Our target is the membrane lipoprotein lipid attachment site-containing protein from Solibacillus.

Here is its sequence: MKKLICLFFCVVLLSGCNDDIRSYEYVGEGDNWKVVYKYKVNYLQNGDNRSENEMRINYIGEIEKLQDGEVIEVTYKIGQKSGSQTLKVEDVSESLNIGSAGGLNASTLEGSEVGIITVSWGENYEEFEIKSSKE

And here is our starting minibinder, 87 residues long: KLNLLEYFEGPPDDPELAGAILNNAKKILKKDPGESAEYLEKLINKMSKKELEIMLEEIDYKKKTDPEYKDFYDYAEKEVKKALSQQ

Co-folded model of the target and the binder:
């Protein structure tokens, strides 16, 4: 009796963590810029969800056409999510973290969305799609 | 120059804004604590009651998942509660 009750109690406590974690990586590029948008969501048993995301951008154009210190504006729209940031490029050869976020019960992604990225720098403009490679 | 997601087309109380602000203030903290505090205070003072409540929930989460920065989150919590009391 005591052994069985203890085992049952431990199993009940441990089995309360039935998380559903999904991750997607959306990738795309134009002629001059490449974006990687990483997304992770944990669907909790109580019906809540907790998500985190990170967006990075790299310059992939001709090195002499972009100088250190260039100011760029990046916009994105994917599913119900959208935003913009203005960044200074400190090293054209390195990826820039555009931003990271997270939240309780924010809008979610399912991996099938097609995102739209725009990048403006100086008098230049570029628009391209990002998509998850997961099936 | 402000490096964060400034515009959302979703609901005005989007939880991601709170998380983005906290992450950015933490990044600034590593360079200049006074600048981080000023950044937080400016944004918190512009927030609605609903936005402040969402930020408190996010701060509580961060204290549990990022305890190394507990003092930073305690400061942010204090500023949010002060702003709420002025609503």
């Amino acid at each position: 009796m005591k052994k069985l009750i203890c085992l049952f109690f431990c199993v009940v406590l441990l089995s309360g963590c039935n998380d559903d974690i999904r991750s997607y990586e959306y990738v795309g590029e134009g002629d001059n810029w490449k974006v990687v948008y990483k997304y992770k969501v944990n669907y909790l048993q109580n019906g809540d969800n907790r998500s985190e995301n990170e967006m990075r951008i790299n310059y992939i154009g001709e090195i002499e056409k972009l100088q250190d210190g260039e100011v760029i504006e990046v916009t994105y729209k994917i599913g119900q999510k959208s935003g913009s940031q203005t960044l200074k490029v400190e090293d054209v050869s390195e990826s820039l973290n555009i931003g990271s976020a997270g939240g309780l019960n924010a809008s979610t992604l399912e991996g099938s969305e097609v995102g739209i990225i725009t990048v403006s720098w100086g008098e230049n403009y570029e628009e391209f799609e990002i998509k998850s490679s997961k099936e | 120059k402000l490096n964060l997601l400034e515009y959302f087309e979703g609901p005005p109380d989007d939880p991601e804004l709170a998380g983005a602000i906290l992450n950015n203030a933490k990044k600034i903290l590593k360079k200049d604590p006074g600048e981080s505090a000023e950044y937080l205070e400016k944004l918190i003072n512009k927030m609605s009651k609903k936005e402040l409540e969402i930020m408190l929930e996010e701060i509580d989460y961060k204290k549990k998942t990022d305890p190394e920065y507990k003092d930073f989150y305690d400061y942010a919590e204090k500023e949010v509660k002060k702003a709420l009391s002025q609503q």

All structures and outcomes here rest on a computer model's assessment of the predicted interface, not on measurement.

We begin with Leu5→Phe/Gly19→Leu, which the calculation strongly disfavors. In the starting binder, Leu5 lies on the first strand against the target's Gln85, while Gly19, in the first helix, just grazes the target's Ala101 and Gly102. With both enlarged, the model cannot place the binder reliably. Leucine may be too bulky where glycine sat, but we cannot separate the two mutations. The starting design remains the current lead.

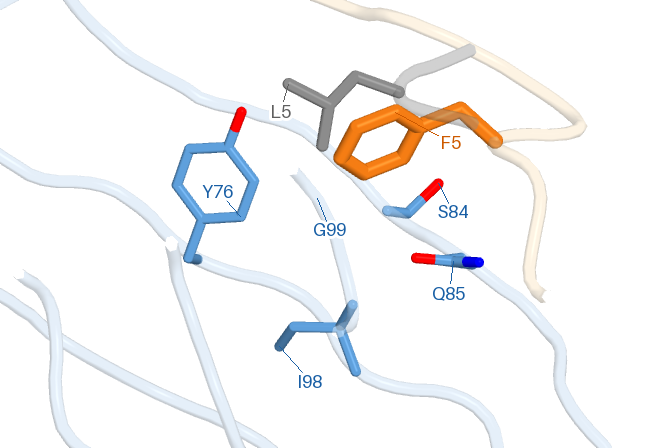
Leu5→Phe is shown near Tyr76, Gln85 and Gly99 of the target, with the old side chain gray, the new one orange and target residues blue. Each close-up shows one of several predicted models, with close polar atoms joined by dashes; the text goes by what most predictions agree on, which may be fewer bonds.

Next is Lys1→Met/Glu9→Arg, and predicted binding is essentially unchanged. Lys1 rests on the target's Thr86, whereas methionine finds no lasting partner. Position 9 only skims the target's Ser82 with either charge, and arginine also brushes Gly83 beside it. The binder's Asn23 and Lys27 pick up contacts, but with no net benefit, so we keep neither mutation.

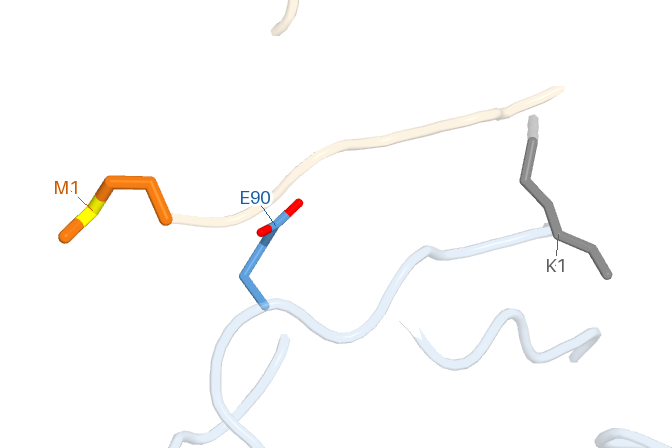
Lys1→Met appears with the target's Glu90, the old binder overlaid on the new pose.

With Asn23→Leu/Tyr61→Gln, we get a design expected to be a much weaker binder. Asn23, in the first helix, hydrogen-bonds to the target's Ser100, including its backbone, and Tyr61, in the third helix, leans on the target's Arg50. A leucine side chain cannot make those bonds, and glutamine lacks tyrosine's broad ring. Either loss might explain why no dependable binding arrangement emerges.

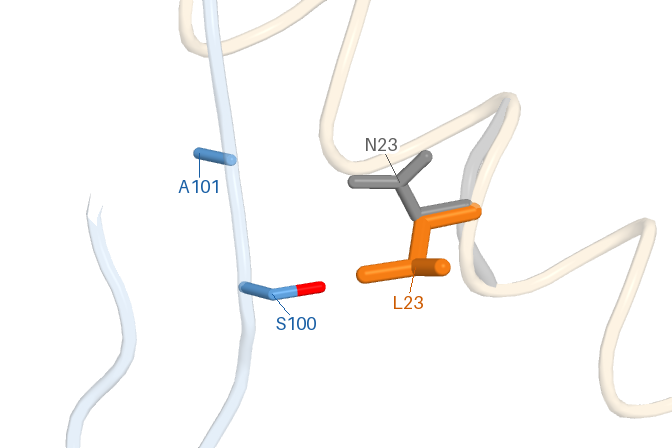
Asn23→Leu is drawn beside the target's Ser100 and Ala101, with the variant overlaid on the earlier pose.

Glu16→Asn/Tyr61→Glu is computed to be highly unfavorable, and again the binder's placement is uncertain. Look at what Glu16 does from the first helix: it hydrogen-bonds to the target's Asn53, forms a salt bridge with its Lys81 and touches its Ala106. Asparagine is shorter and uncharged, so it probably cannot stand in. But the Tyr61 ring is gone too, and the blame may be shared.

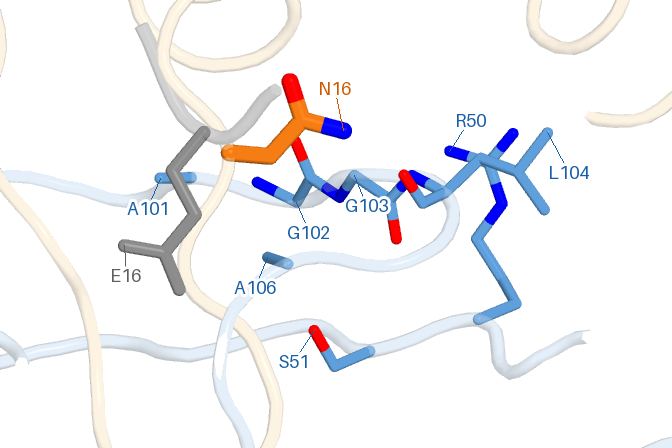
Glu16→Asn, overlaid on the earlier pose, is shown with target residues including Arg50, Ser51 and Ala106.

Now take Asn3→Leu/Leu4→Ser, on the binder's strand. This design is predicted to bind more tightly. Position 3 lightly touches the target's Thr86 and Leu87 both before and after, while position 4 keeps a faint contact with the target's Gln85 and adds another with Thr86. Such small differences do not explain the gain. We carry both mutations forward in the current lead.

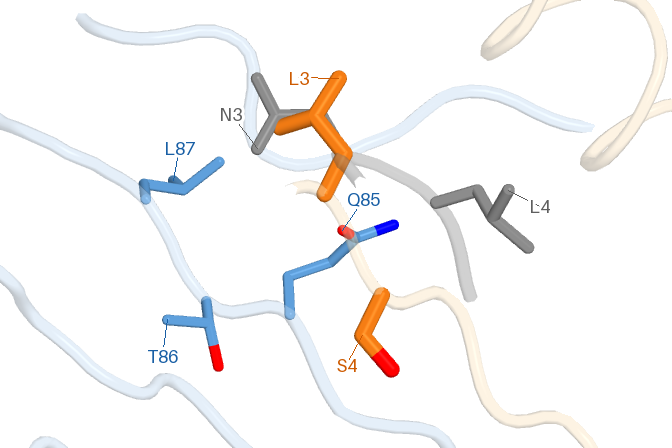
Asn3→Leu/Leu4→Ser is seen alongside the target's Gln85, Thr86 and Leu87.

On that background, Leu2→Met is disfavored by the calculation. Leucine, near the beginning of the strand, makes only glancing contact with the target's Thr86 and Leu87. The more flexible methionine does the same and just reaches the target's Lys88. The contacts offer no clear reason for the setback, and leucine stays.

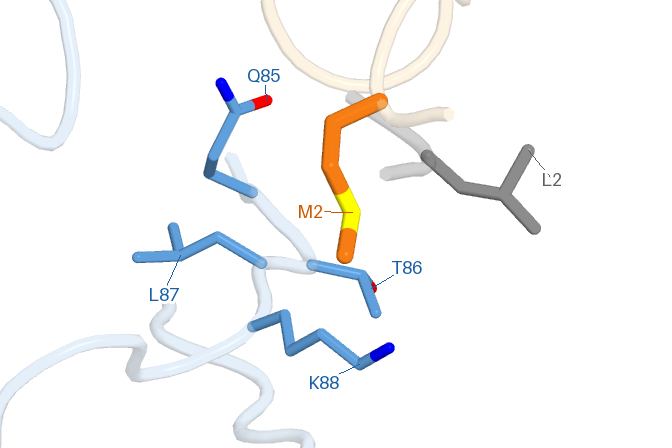
Leu2→Met is shown with the target's stretch from Gln85 to Lys88.

What about Glu6→Leu/Gly10→Pro? The calculation strongly favors it, and the binder shifts position. Glu6 had a backbone hydrogen bond with the target's Ser84; Leu6 pairs with Thr86 instead and nestles against the target's Thr86, Leu87 and Lys88. It looks as though the binder's strand has slid into a new register along the target's strand. The binder's Leu2 now pairs with the backbone of the target's Glu90, and Leu3 settles against the target's hydrophobic Trp33 and Leu87.

Pro10, in the loop after the strand, only brushes the target around Tyr76 and Ser82, though its ring may stiffen that loop. We cannot credit either mutation alone, and both enter the current lead.

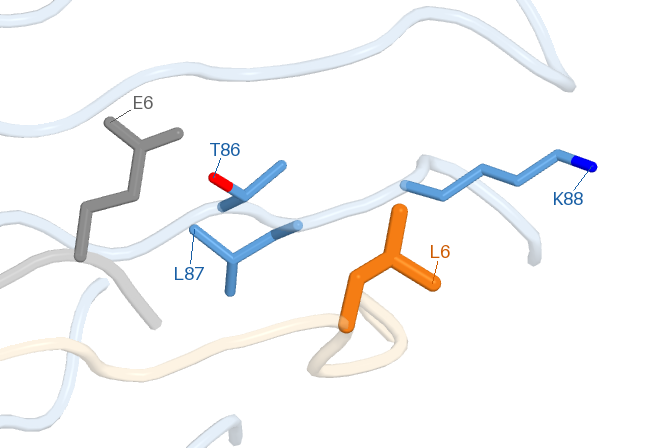
Glu6→Leu appears with the target's Thr86, Leu87 and Lys88, the old binder superimposed on the new pose.

Leu2→Lys/Leu6→Ala is predicted to bind more weakly. Lys2 loses the backbone bond to the target's Glu90 and the packing against its Ser95. Ala6 still touches the target's Leu87 but gives up Thr86 and Lys88, and the binder's Leu3 comes away from the target's Trp33 and Val89. One or both of the replaced leucines probably help seat the strand, and we retain them.

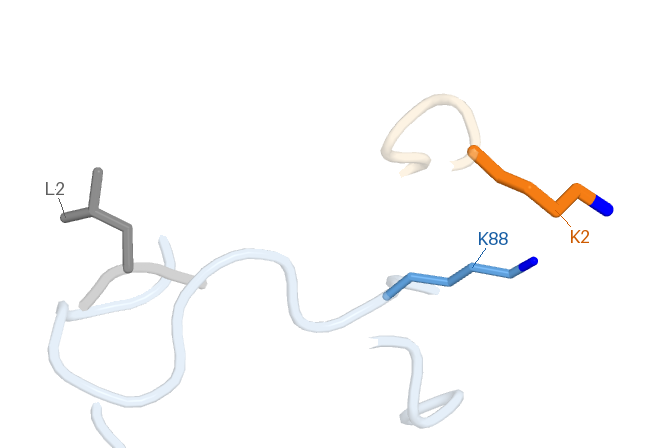
Leu2→Lys is drawn with the target's Lys88, the old binder overlaid on the new pose.

Moving to Pro10→Arg/Lys27→Gln, we find a pair computed to be unfavorable. Arginine does add a hydrogen bond to the target's Tyr76, which proline only grazed. But Lys27, in the first helix, had bonded to the backbone of the target's Ile98, and glutamine merely skims the neighboring Asn97. The binder also shifts, losing strand contacts at Leu2 and Leu3. A new hydrogen bond, then, need not make up for what is lost elsewhere.

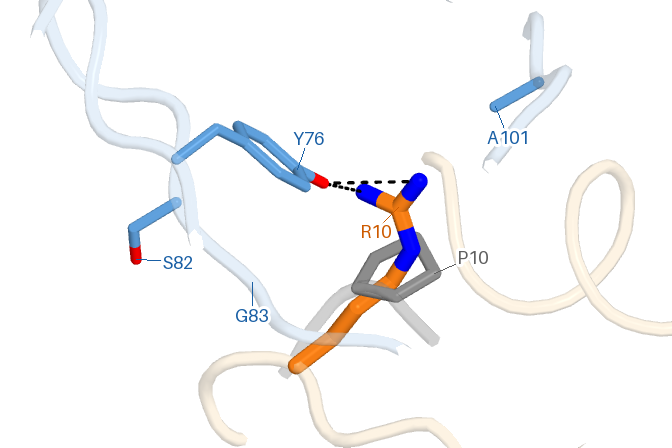
Pro10→Arg is shown among the target's Tyr76, Ser82, Gly83 and Ala101.

Gly19→Ala/Glu79→Gln gives what is expected to be a far weaker binder. Position 79, in the fourth helix, has no stable contact with the target in either form. Ala19 presses on the target's Ala101, which glycine scarcely reached. Meanwhile, the binder's Leu3 loses the target's Trp33, and Ser4 loses its backbone bond to the target's Lys88. We might suspect the alanine, although this pair alone cannot establish that.

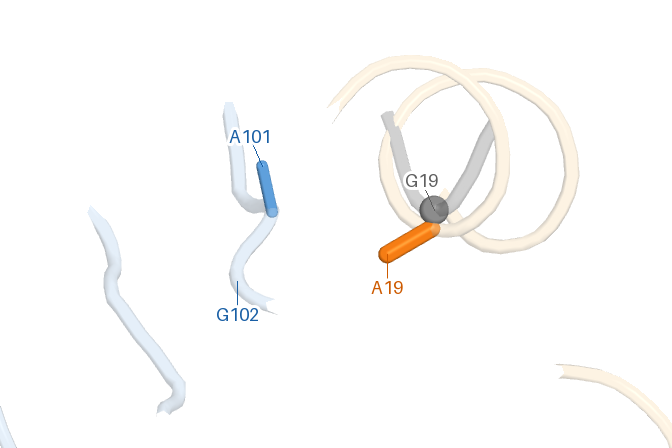
Gly19→Ala is seen next to the target's Ala101 and Gly102.

The single mutation Leu2→Glu is strongly disfavored by the calculation. The backbone bond to the target's Glu90 dwindles to a light touch, and the packing on its Ser95 disappears. Next door, the binder's Leu3 loses the target's Trp33 and Leu87. A plausible reading is that a negative charge sits poorly by this acidic part of the target, which includes Glu90, Asp91 and Glu94.

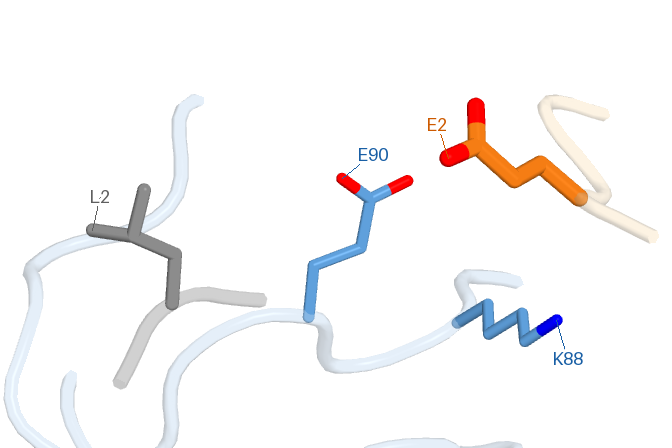
Leu2→Glu appears with the target's Lys88 and Glu90, the old binder superimposed on the new pose.

Then comes Gly19→Ala by itself, predicted to bind much more weakly. Alanine again meets the target's Ala101, and the binder moves. Its Leu5 and Glu16 gain hydrogen bonds, but Leu2 loses its backbone pairing and Leu3 leaves the target's Trp33 and Leu87. So one added methyl group is enough to cause a large setback. The helix probably needs to approach the target more closely here than a side chain allows.

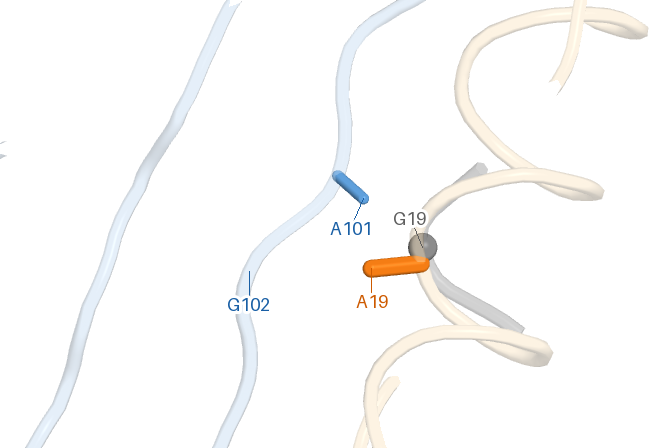
Gly19→Ala, as a lone mutation, is drawn with the target's Ala101 and Gly102.

For Leu2→Phe/Leu3→Tyr, the computed effect is very unfavorable. In the current lead, Leu3 lies against a largely hydrophobic patch formed by the target's Trp33, Ile57, Leu87, Val89 and Asn97, while Leu2 holds its Glu90 and Ser95. Neither aromatic replacement maintains any contact. The binder shifts, and its Ser4 and Leu5 lose interactions too. The rings may simply be too large, though we cannot say which matters more.

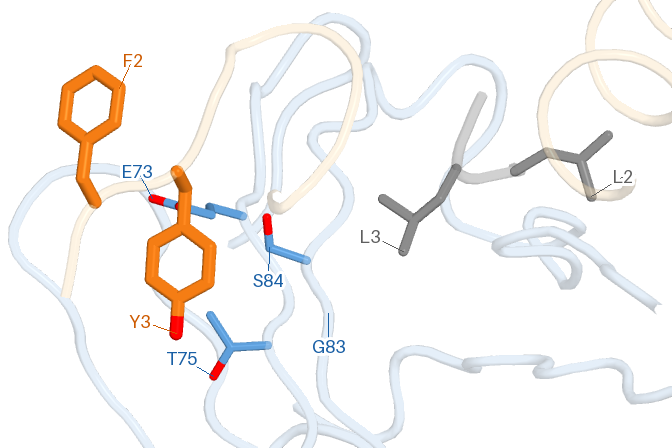
Leu2→Phe/Leu3→Tyr is shown with the target's Glu73, Thr75, Gly83 and Ser84, the old binder overlaid on the new pose.

Leu2→Lys/Lys27→Phe is expected to make a much weaker binder. This time Lys2 keeps the backbone bond to the target's Glu90 and adds bonding and packing with its Asp91. Phe27, however, cannot supply lysine's hydrogen bond to the backbone of the target's Ile98, and it finds no other partner. That points toward position 27, but Lys2 also gives up the target's Ser95 and may contribute.

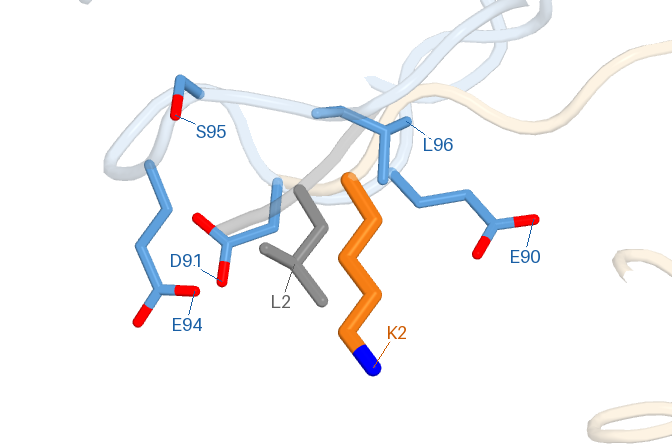
Leu2→Lys is seen with target residues including Glu90, Asp91 and Ser95.

Turning to Leu17→Tyr, in the first helix, we have a mutation favored by the calculation. Neither leucine nor tyrosine makes a persistent contact with the target, so the contacts do not explain this one. Tyrosine might influence how the helix sits within the binder, but that is conjecture. It joins the current lead.

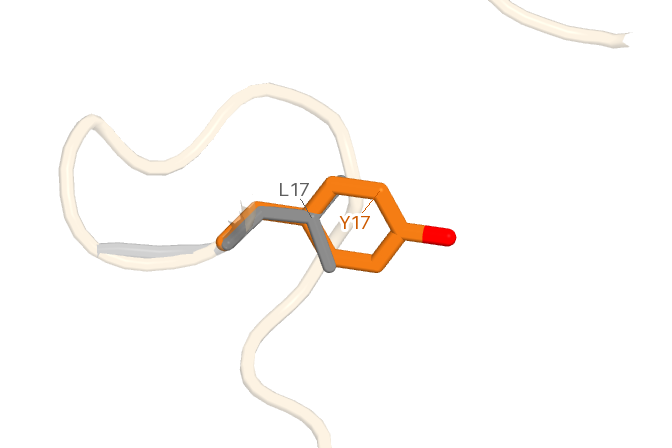
Leu17→Tyr is shown with no target residue near enough to draw.

Leu6→Glu/Pro10→Gly restores two starting residues and is computed to be strongly unfavorable. Glu6 gives up the backbone bond and packing around the target's Thr86, retaining only a faint contact with Ser84, while Gly10 just brushes the target's Ser82. The binder shifts, and its Lys1 and Leu2 lose their hydrogen bonds. New packing by its Pro15 and Glu16 does not compensate. This supports the value of Leu6 and Pro10 together, still without separating them.

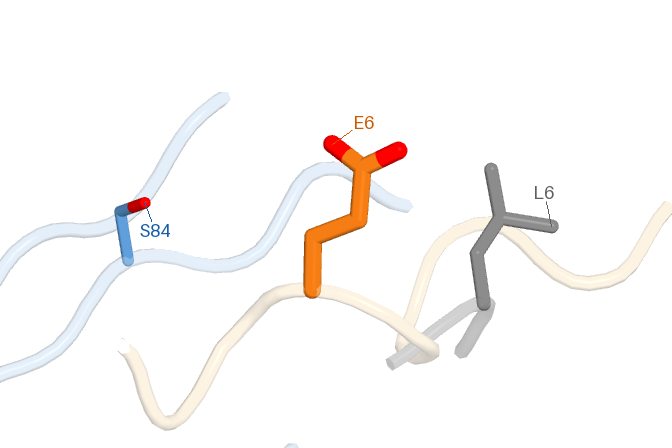
Leu6→Glu appears with the target's Ser84, the old binder superimposed on the new pose.

Our best design therefore carries Asn3→Leu/Leu4→Ser/Glu6→Leu/Gly10→Pro/Leu17→Tyr. It is predicted to bind far more tightly than the start, with a confidently modelled interface.

Here is its sequence: KLLSLLYFEPPPDDPEYAGAILNNAKKILKKDPGESAEYLEKLINKMSKKELEIMLEEIDYKKKTDPEYKDFYDYAEKEVKKALSQQ

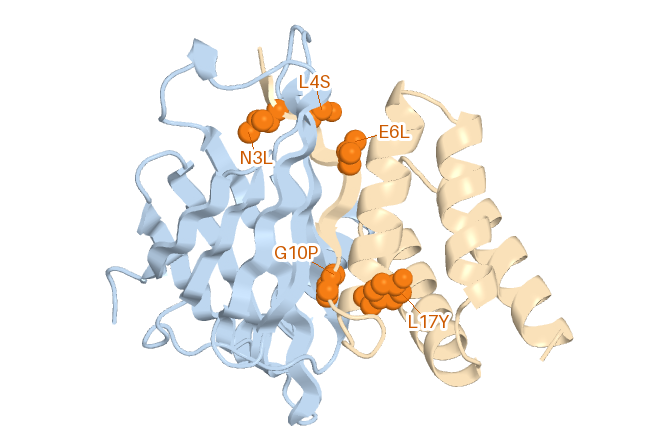
The whole final complex has the target in pale blue and the binder in pale orange, with side chains that differ from the start as orange spheres.

So what does this target want? The predictions favor a binder strand whose backbone is paired along its length: positions 2, 4, 6, 7 and 9 bond to the target's Glu90, Lys88, Thr86 and Ser84, and positions 3 and 5 to its Leu96. They favor leucines at 2, 3 and 6, with Leu3 against the hydrophobic patch around the target's Trp33, and Leu6 accompanied by Pro10. In the final model, the binder's Leu5 and Phe8 add packing, the latter against the target's Met55 and Tyr76.

In the first helix, the predictions favor glycine at 19, facing the target's Ala101, and tyrosine at 17, away from the interface. They also support keeping polar side chains at Glu16, Asn23 and Lys27, which engage the target's Lys81, Ser100 and Ile98 respectively, though each was changed only as part of a pair. From the third helix, an acidic Glu58 and an aromatic Tyr61 meet the target's Arg50.

What the predictions discourage is added bulk at 19, glutamate or methionine at 2, aromatic rings at 2 and 3 together, and any new contact that comes at the cost of unseating the strand.